Mutations in a minibinder against an Enterococcus PTS EIIA protein

A histidine on a strand, with isoleucine and leucine side chains nearby, marked the site on the target, a PTS EIIA type-2 domain-containing protein from Enterococcus. All structures and binding effects described here were computed, not measured.

Target sequence: MDIGQLIDERFILFDEQIRTKEELFTQASVLFESSGVISNIKKYKNDLFRREKQTSTGIEDHFGIPHAKSKAVLRPAIAFVKSSPITDYQAIDGTAVTYSFVIAVPEKSTDDHLIILSNLARLLMHEGFRNAVKKAEDASDIINNIQSNQSEKREPV

Starting binder, 93 residues: SMEQKQDEIMDRMFSKIVAAKSVDELNAVGDEFAGEIDKLVAILGKDDKLIQREGRIFAFVYGAQIDELNKEIDDPELDQKLDNEIIAKLRAR

Co-folded model of the target and the binder:
């Protein structure tokens, strides 16, 4: 699966006013709803919180991949949000999540959720990709970084 | 190189996590990963930062598949306990 096809400029937000996990999940849900990805903001947001209730979706180095399968999701999509450090959203390494790749997949999707998640996780293993995301200034930087570093043809950036 | 070997291990482990059709299959993947990590720790030491990152990322993807497979079990309290125990074990490395 080409995850570069699941993200576009409509799903990319740079907003330093986002400082809490609630604000992050709300803004990602609004982006998806305004683009027709989800049918119900409250349902999708609650599904994200249900997943977070188990274990944090924060990975490391200020990165997180909030994700949920949801009946509110009409088609698969990935949002990217750069926020302020979110102190109530900590990665496994103890860093506050600042860079989020938010995954939406339909409830009936079979393998898309895990394929998307594993591909993003592989990209995040590489310092070059993480640094390119941290240096990104606009949506095209994010899209280009993902498209040039897709999981099937990983090269250091 | 050691970095190439670690990348190949992670690619194989992620592919096996995605392909698992049951909790039993996924448990076997977890056992295989633990074995690979033990080998790397013997060479690189338990405090190696890349080994720690690999464990965290493995546990993250593993936990997502546990959640998916447990939707087929009609006991949400048991599902939650199993998920927490497995993820905590993998994260504790």
């Amino acid at each position: 699966m080409d995850i570069g096809q699941l993200i576009d400029e409509r799903f990319i937000l740079f907003d330093e006013q986002i400082r809490t996990k609630e604000e992050l999940f709300t803004q990602a849900s609004v982006l998806f709803e305004s683009s027709g990805v989800i049918s119900n903001i409250k349902k999708y947001k609650n599904d994200l919180f249900r997943r977070e209730k188990q274990t944090s979706t924060g990975i490391e180095d200020h990165f997180g991949i909030p994700h949920a399968k949801s009946k509110a999701v009409l088609r698969p999509a990935i949002a990217f949000v750069k926020s302020s450090p979110i102190t109530d959203y900590q990665a496994i390494d103890g860093t506050a999540v600042t860079y989020s790749f938010v995954i939406a997949v339909p409830e009936k999707s079979t393998d898309d959720h895990l394929i998307i998640l594993s591909n993003l996780a592989r990209l995040l293993m590489h310092e070059g990709f993480r640094n390119a995301v941290k240096k990104a200034e606009d949506a095209s930087d994010i899209i280009n970084n993902i498209q040039s570093n897709q999981s099937e043809k990983r090269e250091p950036v | 190189s050691m970095e190439q070997k670690q990348d190949e291990i992670m690619d194989r482990m992620f592919s096996k996590i995605v392909a698992a059709k049951s909790v039993d299959e996924l448990n076997a993947v977890g056992d295989e990963f633990a074995g690979e990590i033990d080998k790397l720790v013997a060479i690189l030491g338990k405090d190696d930062k890349l080994i720690q990152r690999e464990g965290r990322i493995f546990a993250f993807v593993y936990g997502a598949q546990i959640d998916e497979l447990n939707k087929e079990i009609d006991d949400p309290e048991l599902d939650q306990k199993l998920d927490n125990e497995i993820i905590a074990k993998l994260r504790a490395r």

The binder's third helix lay across that histidine, His67, and its greasy surroundings, while the first helix met target Leu114, Arg122 and Met125. Each variant was compared with its parent, the best design up to that point.

Phe60Gly removed a ring on the binder's third helix that rested against target Thr57, Ile59, Ile65, His67 and Leu117. The complex was predicted to be far looser than the parent's. No reliable pose emerged, but glycine presumably left this largely hydrophobic patch uncovered and may have destabilized the helix.

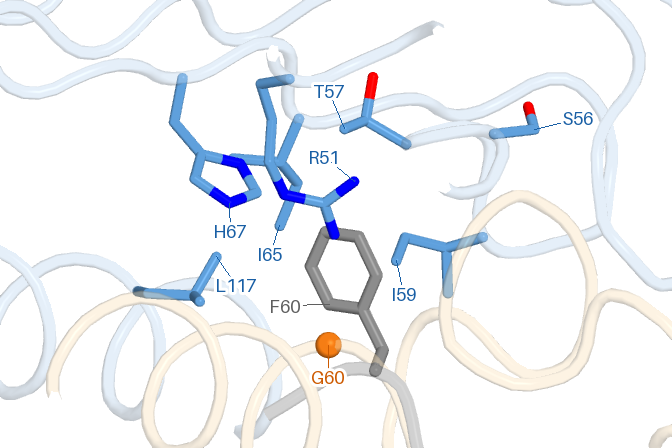
Phe60Gly overlaid on the parent's pose, with the old side chain gray, the new residue orange and target residues, including Ile59, Ile65, His67 and Leu117, blue. Dashes in these pictures mark polar contacts in a single prediction; some don't hold up in repeat predictions, and the text doesn't count them.

Gln80His changed a fourth-helix residue that grazed target Gln54. It produced essentially unaltered binding in the prediction. The histidine found no lasting contact, suggesting that little depended on this side chain.

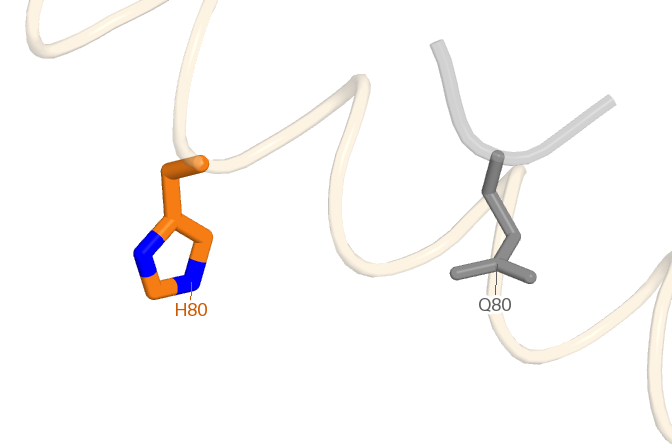
Gln80His, with the parent overlaid on the new pose and no target residue near enough to draw.

Gln80Gly removed the same side chain, with its light touch on target Gln54. Predicted affinity stayed about level. Glycine made no steady contact either, which supported the same reading.

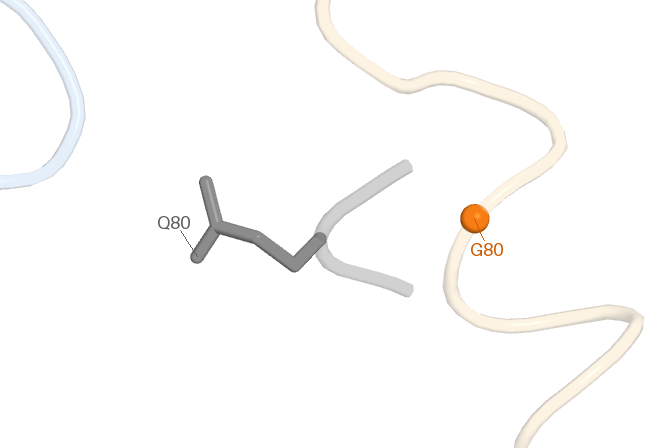
Gln80Gly, with the parent overlaid on the new pose and no target residue in range.

Phe60Glu put an acid in place of the ring lying against target Ile59, Ile65 and their neighbours. Computed affinity decreased relative to the parent. The binder could not be placed with confidence; a carboxylate probably gained too little among these side chains to repay shedding its water.

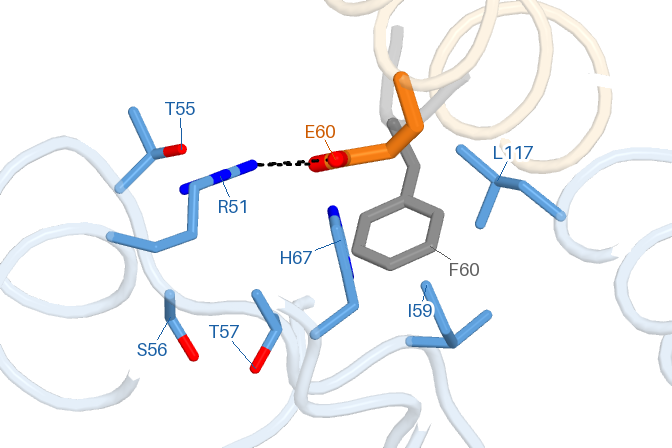
Phe60Glu with target Thr57, Ile59, His67 and Leu117.

Lys71Asp reversed a third-helix charge that just reached target Lys69. The modelled complex was about as tight as the parent's. The aspartate only brushed target Gln54, so the position was probably too peripheral for its charge to matter.

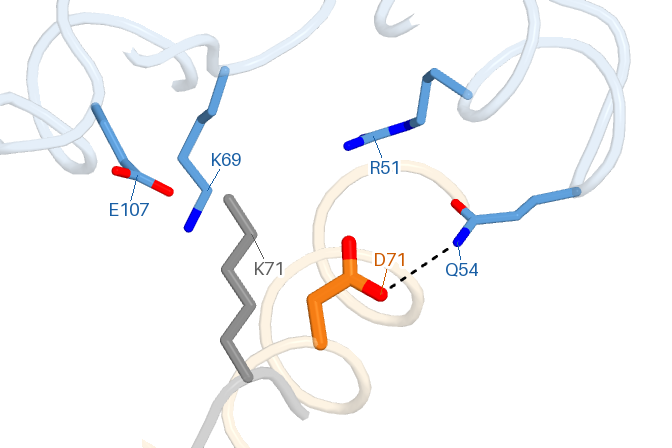
Lys71Asp with target Arg51, Gln54, Lys69 and Glu107.

Phe14Tyr added a hydroxyl to a first-helix ring nestled against target Ser118, Arg122 and Met125. It produced weaker predicted binding. There was no dependable pose to inspect, but the hydroxyl may have lacked room or a hydrogen-bond partner.

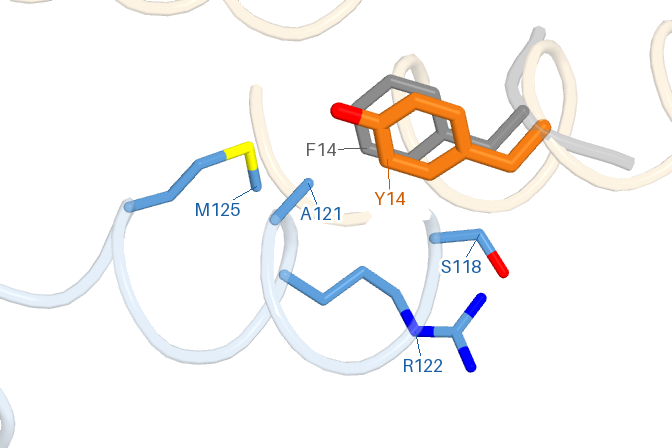
Phe14Tyr with target Ser118, Ala121, Arg122 and Met125.

Arg56Asn shortened a third-helix residue that formed a salt bridge with target Glu60 and leaned on Ile92. Predicted affinity rose, and this variant became the parent. Asparagine kept the Ile92 contact without the salt bridge. Because binder Arg53 also paired with Glu60, a compact neutral residue may have suited the spot better than another positive charge.

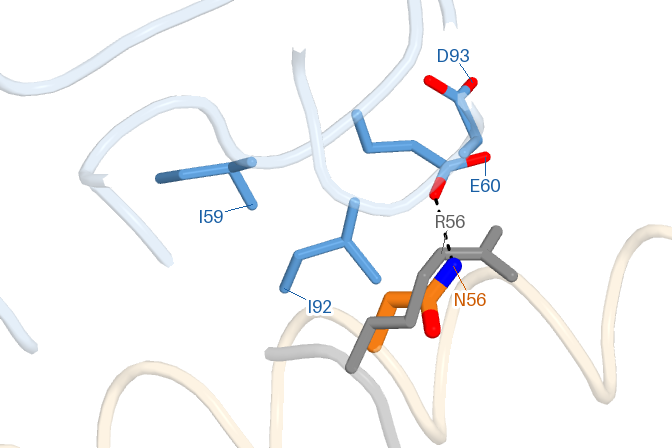
Arg56Asn with target Ile59, Glu60, Ile92 and Asp93.

Arg91Thr replaced a fourth-helix residue that skimmed target Ile92. Computed affinity roughly matched the parent's. Threonine held no steady contact, and the lost touch had apparently contributed little.

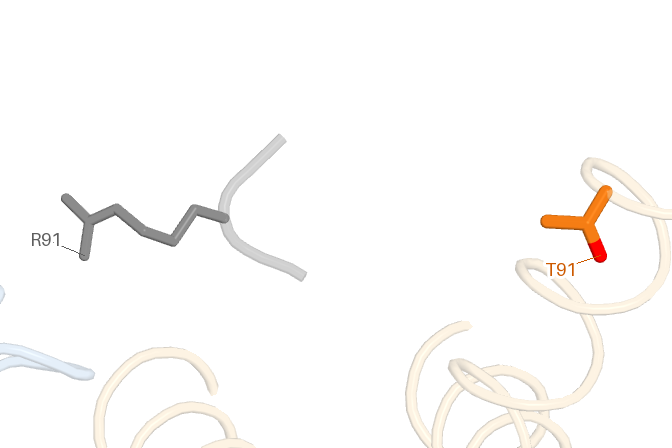
Arg91Thr, with the parent overlaid on the new pose and no target residue close enough to show.

Asp67Val altered a third-helix residue that had paired with target Arg51 in the starting design but only grazed Gln54 in the parent. The complex was predicted to be far tighter, and the mutation was carried forward alongside Arg56Asn. Valine packed against target Arg51 and Gln54, probably exploiting the carbon stems of these polar side chains. Elsewhere, binder Ile57 gained contact with target Ile59 and binder Glu68 with target His113, while binder Val61 left target Ser118.

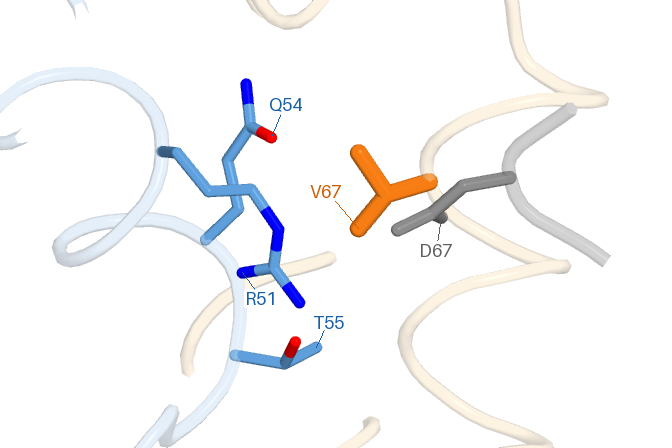
Asp67Val with target Arg51, Gln54 and Thr55.

Glu68Trp replaced the neighbouring acid, which formed a salt bridge with target Lys69, hydrogen-bonded to His113 and lay against His113 and Leu114. It produced much weaker predicted binding. Tryptophan touched target Lys69, Thr110 and His113, but its bulk apparently could not make up for the lost polar pairings.

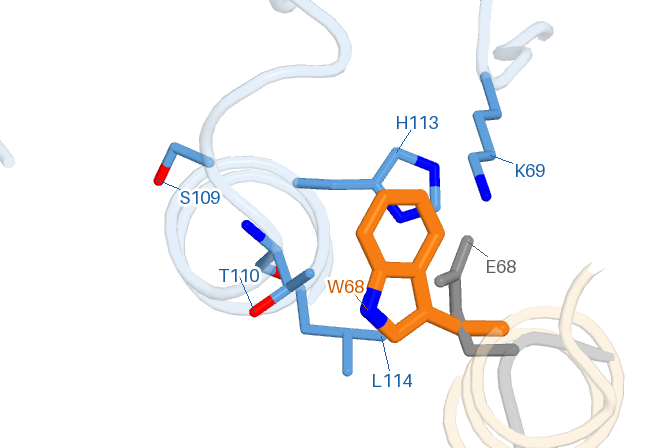
Glu68Trp with target Lys69, Thr110, His113 and Leu114.

Ala64Val enlarged a small third-helix residue sitting against target Leu117. Modelled affinity fell. Valine reached target Leu114 as well, but other contacts shifted: binder Ile57 traded target Ile59 for Leu124, binder Val67 lost target Arg51, and binder Glu68 lost target Leu114. The branched side chain may have nudged the helix out of its preferred seat.

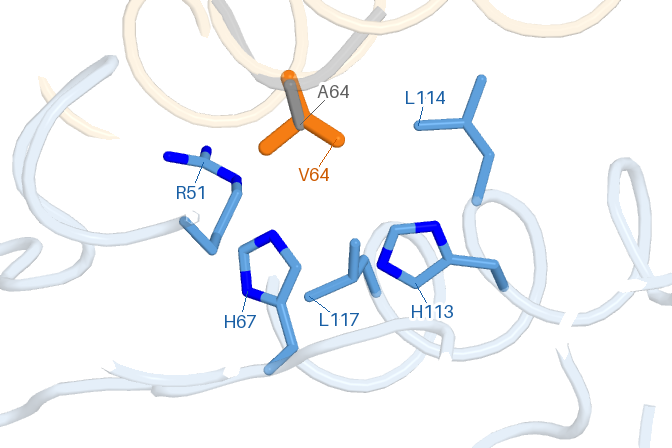
Ala64Val with target Arg51, His67, Leu114 and Leu117.

Ile73Thr changed a third-helix residue linked to target Gln54 by a backbone hydrogen bond. Predicted affinity was close to the parent's. Threonine kept no stable contact, which suggested that the bond was dispensable.

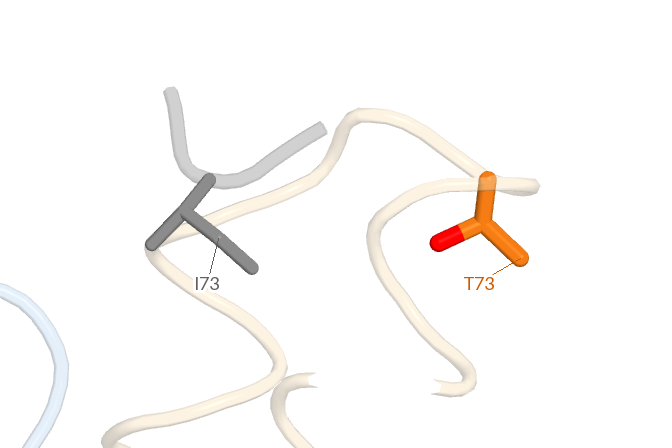
Ile73Thr, with the parent overlaid on the new pose and no target residue within drawing distance.

Arg53Trp replaced a third-helix arginine that paired with target Glu60 but also lay against the like-charged Arg130. The complex was predicted to be looser. Tryptophan spread over target Glu60, Asp61, Leu124 and Arg130, while binder Asp11 lost its packing against target Arg122. The salt bridge was probably worth more than the relief from repulsion.

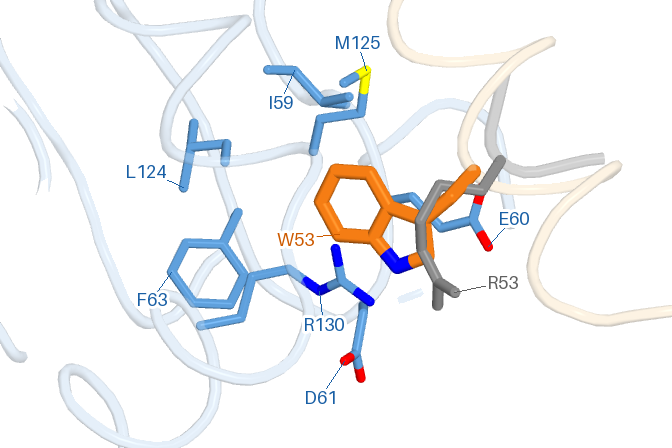
Arg53Trp with target Glu60, Asp61, Leu124 and Arg130.

Asp7Leu exchanged a first-helix residue that hydrogen-bonded to target His126. It left computed binding about the same. Leucine lay against target Met125 and His126, and contacts around Arg122 rearranged, so new packing may have offset the lost bond.

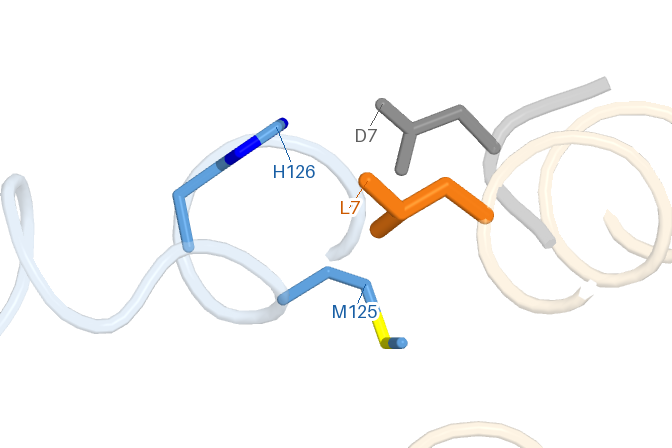
Asp7Leu with target Met125 and His126.

Ala59Ser added a hydroxyl to a third-helix residue at the fringe of target Ile92. Expected affinity stayed roughly level. Serine touched Ile92 just as lightly, and its hydroxyl apparently brought neither a partner nor a clash.

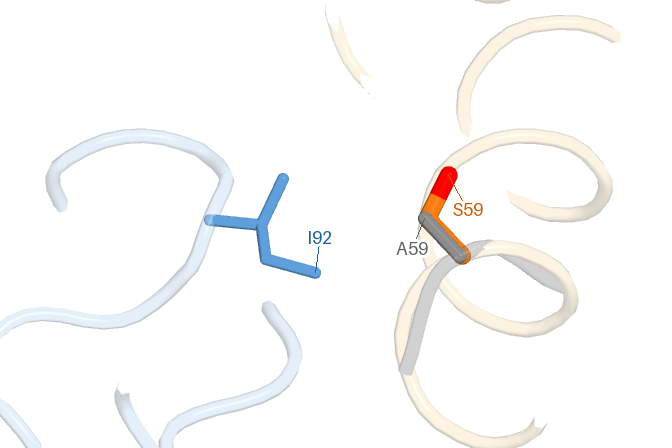
Ala59Ser with target Ile92.

Phe60Lys put a positive charge in place of the ring, which in this parent contacted target Thr57, Ile59, Ile65 and Leu117. Predicted affinity decreased sharply, and no trustworthy pose was found. Together with the glycine and glutamate variants, this suggested a need for hydrophobic bulk that neither charge could meet.

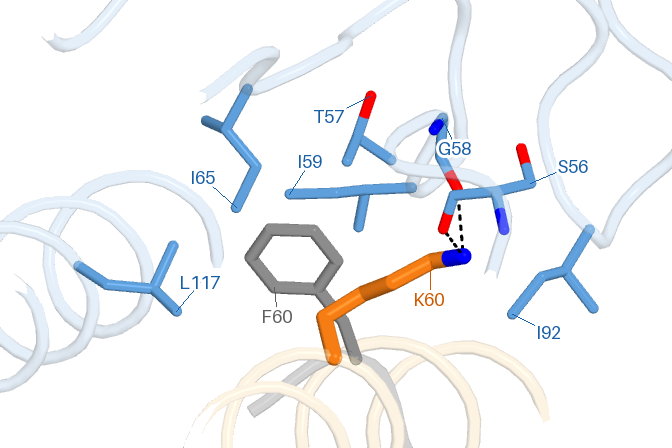
Phe60Lys with target Thr57, Ile59, Ile65 and Leu117.

Asp83His changed a fourth-helix residue that scarcely reached target Thr55 and Ser56. The complex was predicted to be tighter, and the mutation was kept. Histidine packed against both loop residues and hydrogen-bonded to the Ser56 backbone, probably anchoring the helix to the loop. Binder Gly63 also gained a backbone hydrogen bond with target Thr55, although binder Glu68 lost its bond to target His113.

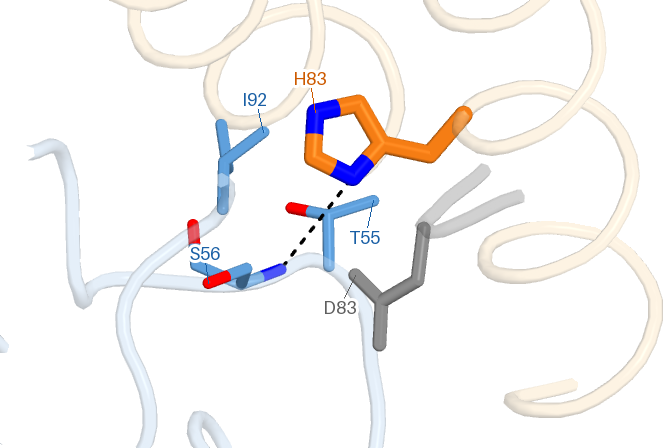
Asp83His with target Thr55, Ser56 and Ile92, the parent overlaid on the new pose.

The best design overall carried Arg56Asn, Asp67Val and Asp83His. It was predicted to bind far better than the start, with a confidently modelled interface.

Final binder sequence: SMEQKQDEIMDRMFSKIVAAKSVDELNAVGDEFAGEIDKLVAILGKDDKLIQREGNIFAFVYGAQIVELNKEIDDPELDQKLHNEIIAKLRAR

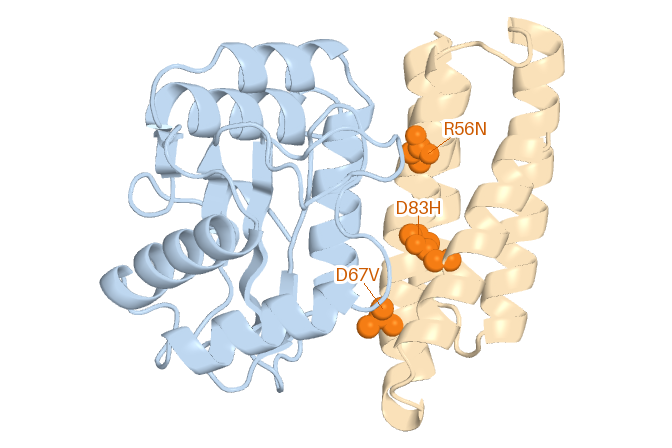
The final complex, with the target pale blue, the binder pale orange and the side chains changed by Arg56Asn, Asp67Val and Asp83His as orange spheres.

The predictions favoured a hydrophobic centre, with binder Phe60 on the target patch around Ile59, Ile65 and Leu117, and binder Phe14 and Ile57 against the target helix bearing Ala121. Around it, they preferred a compact neutral asparagine at binder position 56, a small hydrophobic valine at 67 against target Arg51 and Gln54, and a histidine at 83 that could both pack and hydrogen-bond at target Ser56. Binder Arg53 and Glu68 were both preferred to tryptophan, though Glu68 was no longer among the final design's main contacts.

The changes to avoid, by these predictions, were glycine or a charge at binder position 60, a hydroxyl on the ring at 14, branching at 64, and aromatic bulk in place of the salt bridges at 53 and 68. Positions 7, 59, 71, 73, 80 and 91 tolerated the mutations tried, but Gln80 and Arg91 hydrogen-bonded to the target backbone in the final model, so their tolerance might not carry over to that design.